The target was a cyanophage baseplate Pam3 plug gp18 domain-containing protein from Gammaproteobacteria, or possibly one domain of it.

Target sequence: MKRIPISSEPLQEQSFDFAGRRLRLTLRYNSIGDHWAFDLLDESDNTWLAQGLTLVVGVPMLWRSTLPFFLWLDDLSGVGLDPMGGKDMGSRCLLYIGEKSEVQP

The site combined strand residues with neighbouring loops and the end of the target chain, and the binder was a nanobody.

Starting design: QLQLVETGGGLVKPGGSLRLSCVVSGFSENILKSAWVRQAPGKELEWVSSIILEDGGTYYEDSVKGRFTISTDNAKNTLYLQMSSLKPEDTAVYYCARTSLRNIFNSKVHWGQGTQVTVSS

Residues are numbered sequentially along each chain, not by an antibody scheme. At the start, the binder's CDR1, CDR2 and framework gathered around the target stretch from D74 to V79. CDR3 reached a hydrophobic patch formed by target P60, W63, F70 and W72, along with the tail from V103 to P105. All structures and binding effects here were computed, not measured.

## Round 1: S50R/N103Q/F105W

The first variant combined S50R/N103Q/F105W. In CDR2, S50 had rested against target L76 and hydrogen-bonded to its backbone. In CDR3, N103 had bonded to the backbone of target Q104 and touched P105, while F105 lay against target P60, W63 and P105.

Predicted affinity decreased sharply, and no reliable pose emerged. Arginine may have been too long for the space beside target L76, but the three changes could not be judged separately.

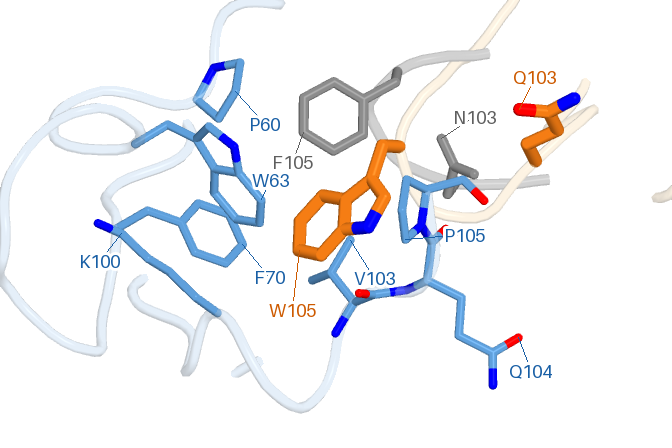
F105W and N103Q laid onto the earlier pose near target P60, W63, Q104 and P105, with old side chains gray, new ones orange and target residues blue. Each close-up shows one of several predicted models, with close polar atoms joined by dashes; the text counts only contacts that most of the models share.

## Round 2: I52Y

I52Y put an aromatic ring in CDR2 of the starting design, where isoleucine had leaned on target L76.

The variant ranked worse and could not be placed on the target with confidence. Tyrosine was plausibly too bulky for a contact that had suited a compact aliphatic side chain.

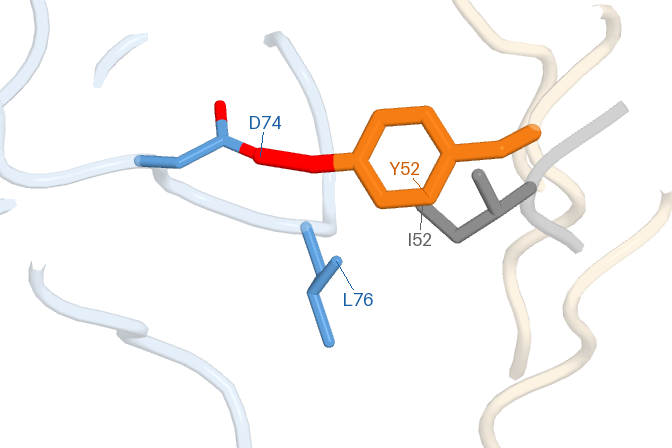
I52Y beside target D74 and L76.

## Round 3: S50V/I104M

S50V/I104M replaced the serine bonded to the backbone of target L76 and the CDR3 isoleucine that touched target P60, F70, W72 and V103.

Computed binding went down steeply, leaving no trustworthy pose. Valine added a branch and removed a hydroxyl in what may have been a tight spot, although the flexible methionine could also have contributed.

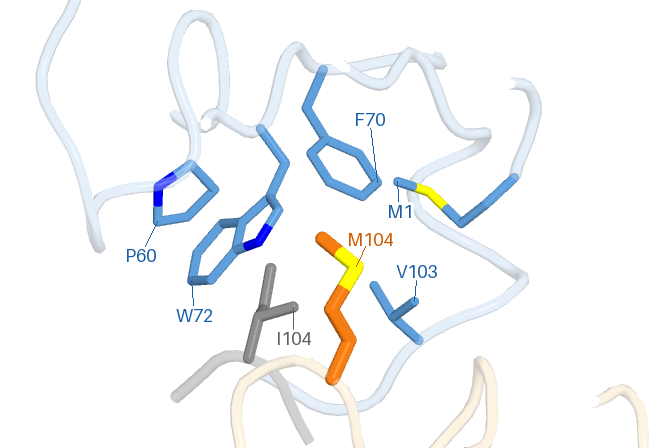
I104M among target M1, P60, F70, W72 and V103.

## Round 4: I104V/F105V

I104V/F105V shortened both CDR3 residues that had covered the target's hydrophobic patch and tail.

The variant ranked about the same, so the starting design stayed. Binder V104 met target M1, F70, W72 and V103, whereas binder V105 reached only P60. Smaller hydrophobic groups apparently sufficed, suggesting that the phenylalanine ring was not essential.

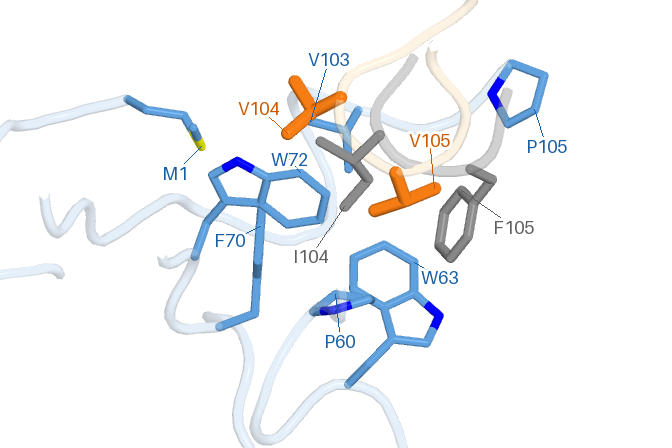
I104V and F105V with target M1, P60, W63, F70, W72 and V103.

## Round 5: K33Y/S107R

K33Y/S107R altered CDR1 and CDR3. K33 had formed a salt bridge with target D74, bonded to the backbone of D75 and touched L76. S107 had made no lasting contact.

The pair was predicted to boost binding greatly and became the best design so far. Y33 kept the contacts with target D75 and L76, and both lay against and hydrogen-bonded to D74. R107 took over the salt bridge to D74 and rested on target W72. Framework L45 and W47 also gained contacts with target V79 and S91, respectively. Giving one carboxylate both a neutral and a charged partner probably helped, though this round could not divide the credit.

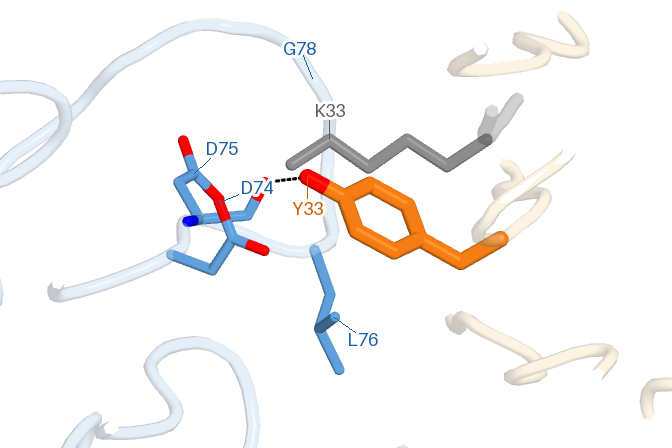
K33Y beside target D74, D75, L76 and G78.

## Round 6: A97V

With K33Y/S107R carried forward, A97V enlarged a residue at the base of CDR3 that had only grazed target S77.

Predicted affinity decreased. Valine made no better contact with S77, while binder Y33 gained packing against target D75 and binder L45 lost target V79. These small shifts did not clearly explain the result.

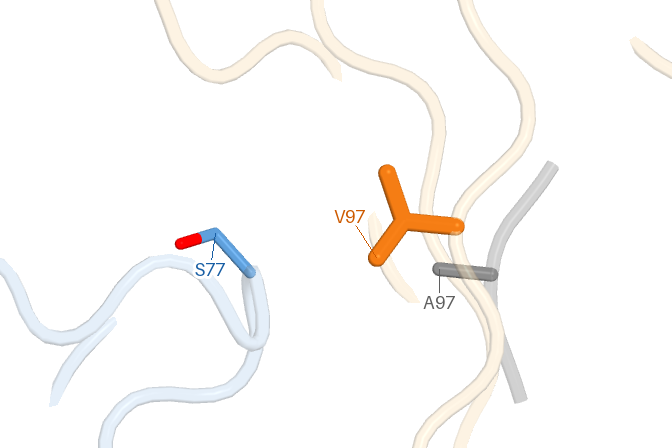
A97V near target S77.

## Round 7: I52F/R107Y

I52F/R107Y introduced two aromatic rings. I52 had touched target L76, and R107 had lain against target W72 while pairing with D74.

The variant ranked far worse, with no dependable pose. Tyrosine could not supply arginine's positive charge, so a lost salt bridge was a likely cost, perhaps compounded by extra bulk at binder position 52.

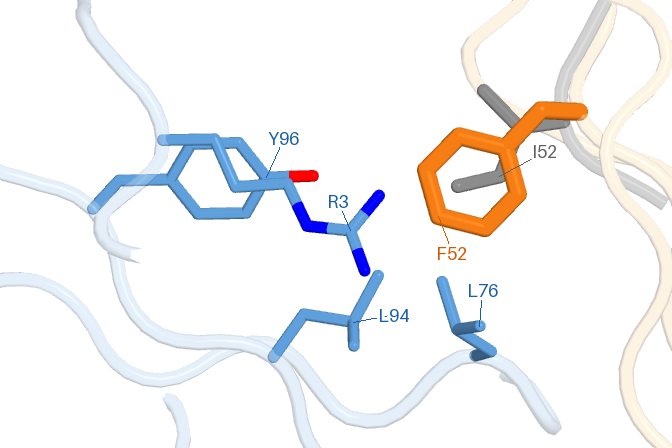
I52F laid onto the earlier pose near target R3, L76, L94 and Y96.

## Round 8: Y59E/I104M/R107L

Next came Y59E/I104M/R107L. In the best design so far, Y59 of CDR2 hydrogen-bonded to target R3 and covered L76, S91 and L94. I104 touched target M1 and V103, and R107 engaged target W72 and D74.

Computed binding went down greatly, and the binder's placement became uncertain. Losing both a broad aromatic contact and a salt bridge could have accounted for this, but no single change could be blamed.

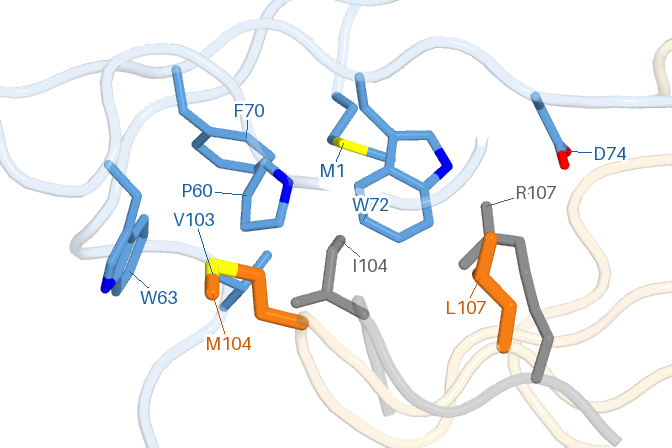
I104M and R107L with target M1, W72, D74 and V103.

## Round 9: A35L/I52Q

A35L/I52Q enlarged the CDR1 alanine next to target S77 and put a polar side chain where isoleucine had met target L76.

These changes were predicted to diminish binding substantially. L35 still touched target S77, while Q52 left L76 and hydrogen-bonded to target Y96. Binder D55 gained a salt bridge with target R3, but binder E61 lost its bridge to K87, and R107 came away from W72. The new polar contacts apparently did not repay these losses, and the larger leucine may have nudged the interface out of register.

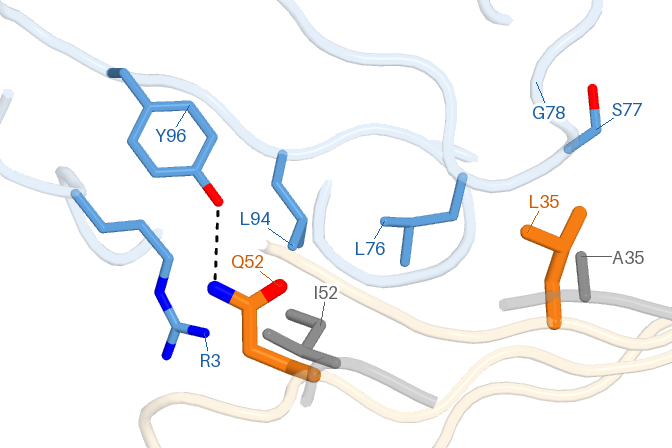
I52Q and A35L with target R3, L76, S77 and Y96.

## Round 10: A35P/S50A/D55E

A35P/S50A/D55E changed the alanine against target S77, the serine bonded to target L76, and a CDR2 aspartate that had just brushed target R3.

Predicted affinity was essentially unchanged, and the changes were not kept. P35 and A50 stayed against target S77 and L76, though the serine's hydrogen bond was gone, and the longer E55 formed a salt bridge with R3. Elsewhere, binder L101 gained target D74 and Y96, while I52 lost L76. Gains and losses may have cancelled, but the result hinted that small size mattered more than the hydroxyl at binder position 50.

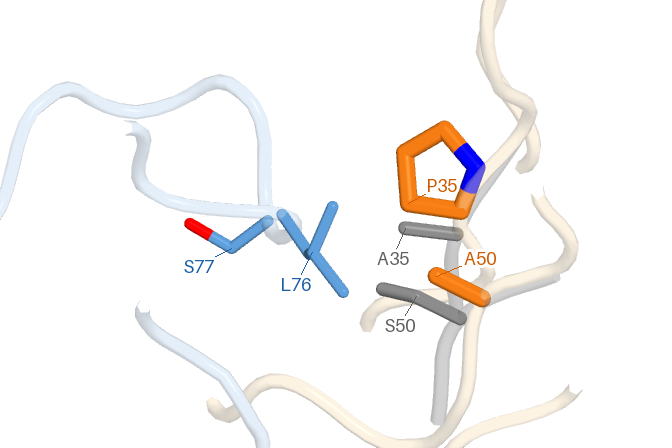
A35P and S50A beside target L76 and S77.

## Round 11: I52F

I52F, now on its own, replaced the isoleucine resting on target L76.

The variant ranked worse. F52 touched both target L76 and L94, yet binder R107 lost its packing against target W72. As with tyrosine in round 2, a ring seemed to fit less well than isoleucine, possibly because making room for it disturbed contacts elsewhere.

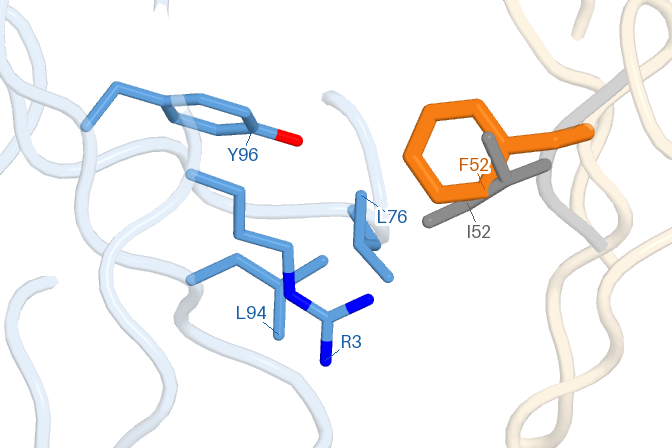
I52F with target R3, L76, L94 and Y96.

## Round 12: Y59V

Y59V removed the tyrosine that had bonded to target R3 and spread across L76, S91 and L94.

Computed binding went down. Valine retained only target S91, and binder L45 lost target V79. The position probably needed tyrosine's reach, with a ring to cover the leucines and a hydroxyl to meet the arginine.

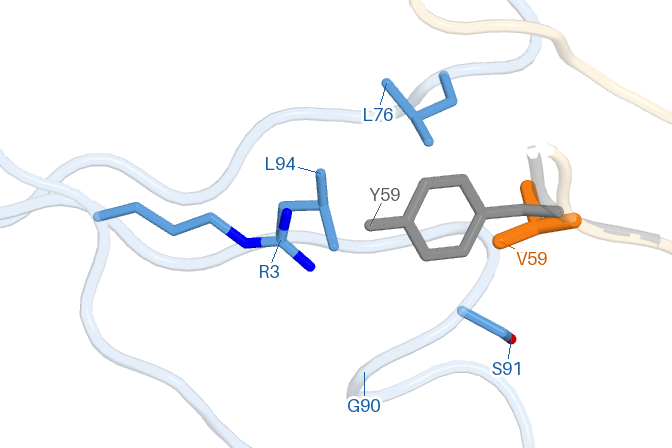
Y59V among target R3, L76, G90, S91 and L94.

## Round 13: S50M

S50M placed a long, nonpolar side chain where serine had sat against target L76 and bonded to its backbone.

Predicted affinity decreased sharply, and no convincing pose was found. This single change supported the idea of a cramped site: variants with arginine, valine or methionine here all fared badly, while the one with alanine held level.

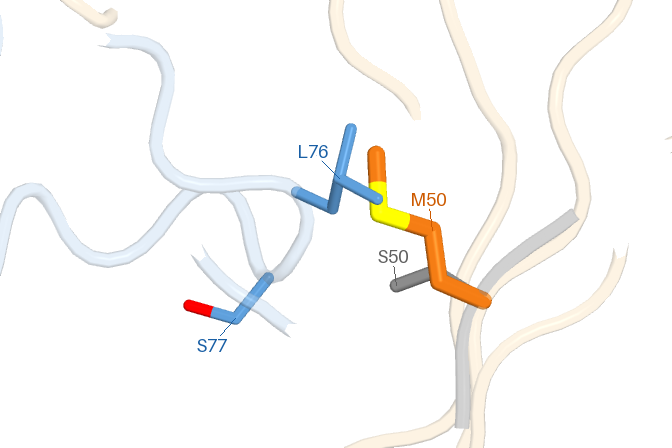
S50M laid onto the earlier pose beside target L76 and S77.

## Round 14: S100E/F105L/V109T

S100E/F105L/V109T lay entirely within CDR3. S100 had no stable partner, F105 by now touched target P60, W63, F70, W72 and V103, and V109 sat against target G78.

The variant ranked better and became the best design so far. L105 covered the same residues as phenylalanine, E100 remained without a partner, and T109 added a hydrogen bond to the backbone of target G78. Binder Y33 lost its hydrogen bond to target D74 but gained packing against D75. Threonine offered a plausible explanation, since it kept valine's shape while adding a hydroxyl, but none of the three changes was tested alone.

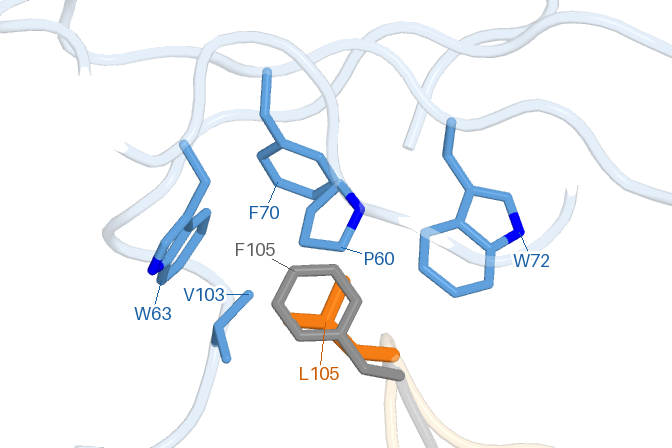
F105L among target P60, W63, F70, W72 and V103.

## Round 15: I104H

Building on that design, I104H replaced an isoleucine that then touched target M1, E102 and V103.

The change was predicted to boost binding and was carried forward. Binder H104 lay along target V103, Q104 and P105 and hydrogen-bonded to the backbone of Q104. Binder Y33 regained its bond to target D74 and L105 reached target M1, although framework V37 lost target S77 and V79. Histidine probably suited the tail because its ring could both pack and bond to exposed backbone.

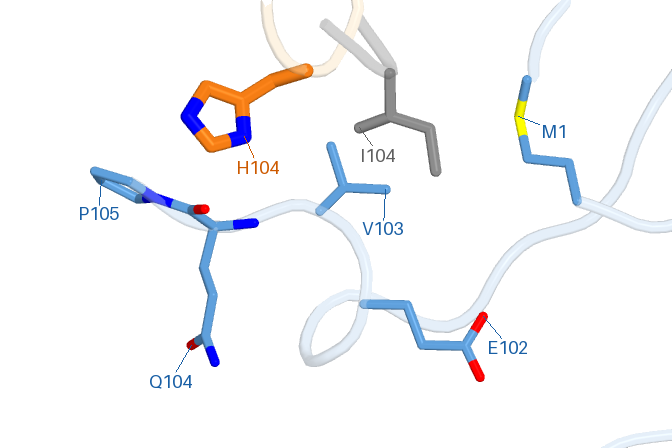
I104H with target M1, E102, V103, Q104 and P105.

## Round 16: R107S

R107S restored the original serine in place of the arginine that had rested on target W72 and paired with D74.

Computed binding went down, so arginine stayed. Serine made no persistent contact, binder H104 lost target Q104, and binder E61 lost its salt bridge to target K87. This reversal isolated a contribution from R107, which likely came from its own contacts and perhaps from steadying others.

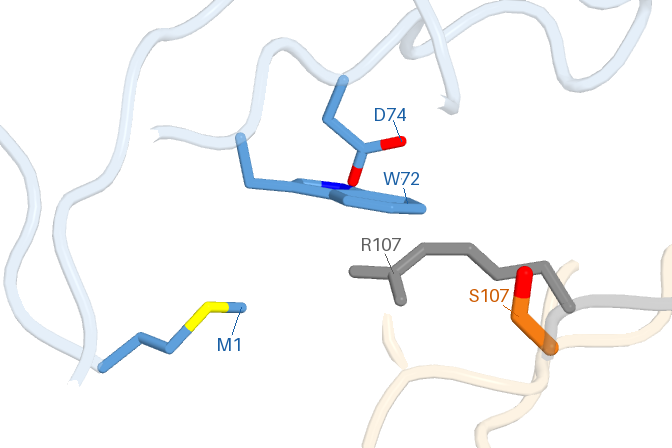
R107S near target M1, W72 and D74.

## The final design and what the predictions favored

The best design overall came from round 15 and carried K33Y/S100E/I104H/F105L/S107R/V109T. It ranked far better than the start, with a confidently predicted interface.

Final design: QLQLVETGGGLVKPGGSLRLSCVVSGFSENILYSAWVRQAPGKELEWVSSIILEDGGTYYEDSVKGRFTISTDNAKNTLYLQMSSLKPEDTAVYYCARTELRNHLNRKTHWGQGTQVTVSS

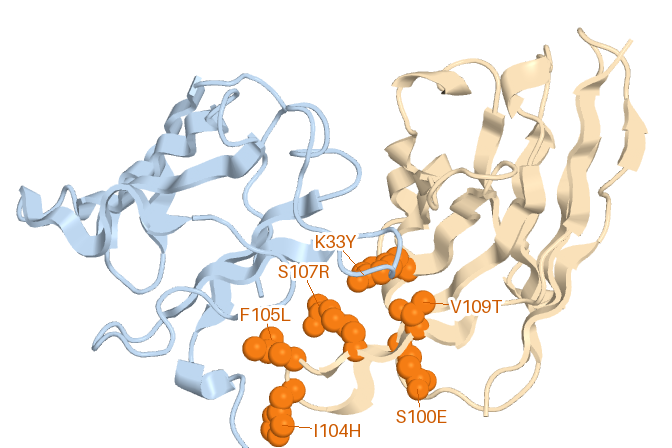
The whole final complex, with the target pale blue, the binder pale orange and side chains that differ from the start as orange spheres.

The predictions favored a binder that surrounded target D74, with arginine at position 107 supplying charge and packing against W72. Tyrosine at 33 accompanied it, although its separate worth was never tested. Around target L76, they favored a small residue at binder position 50, isoleucine at 52 and tyrosine at 59.

In CDR3, they favored a hydrophobic residue at 105 for the patch around target P60, F70 and W72, where leucine was enough. Side chains able to both pack and bond to target backbone also did well: histidine at 104 and, less certainly, threonine at 109.

The predictions argued against bulk at binder position 50, aromatic rings at 52, valine at 59 or 97, and removing the arginine at 107. Leucine at 35 with glutamine at 52 was also disfavored, a reminder that new contacts did not always raise predicted affinity when existing ones were lost.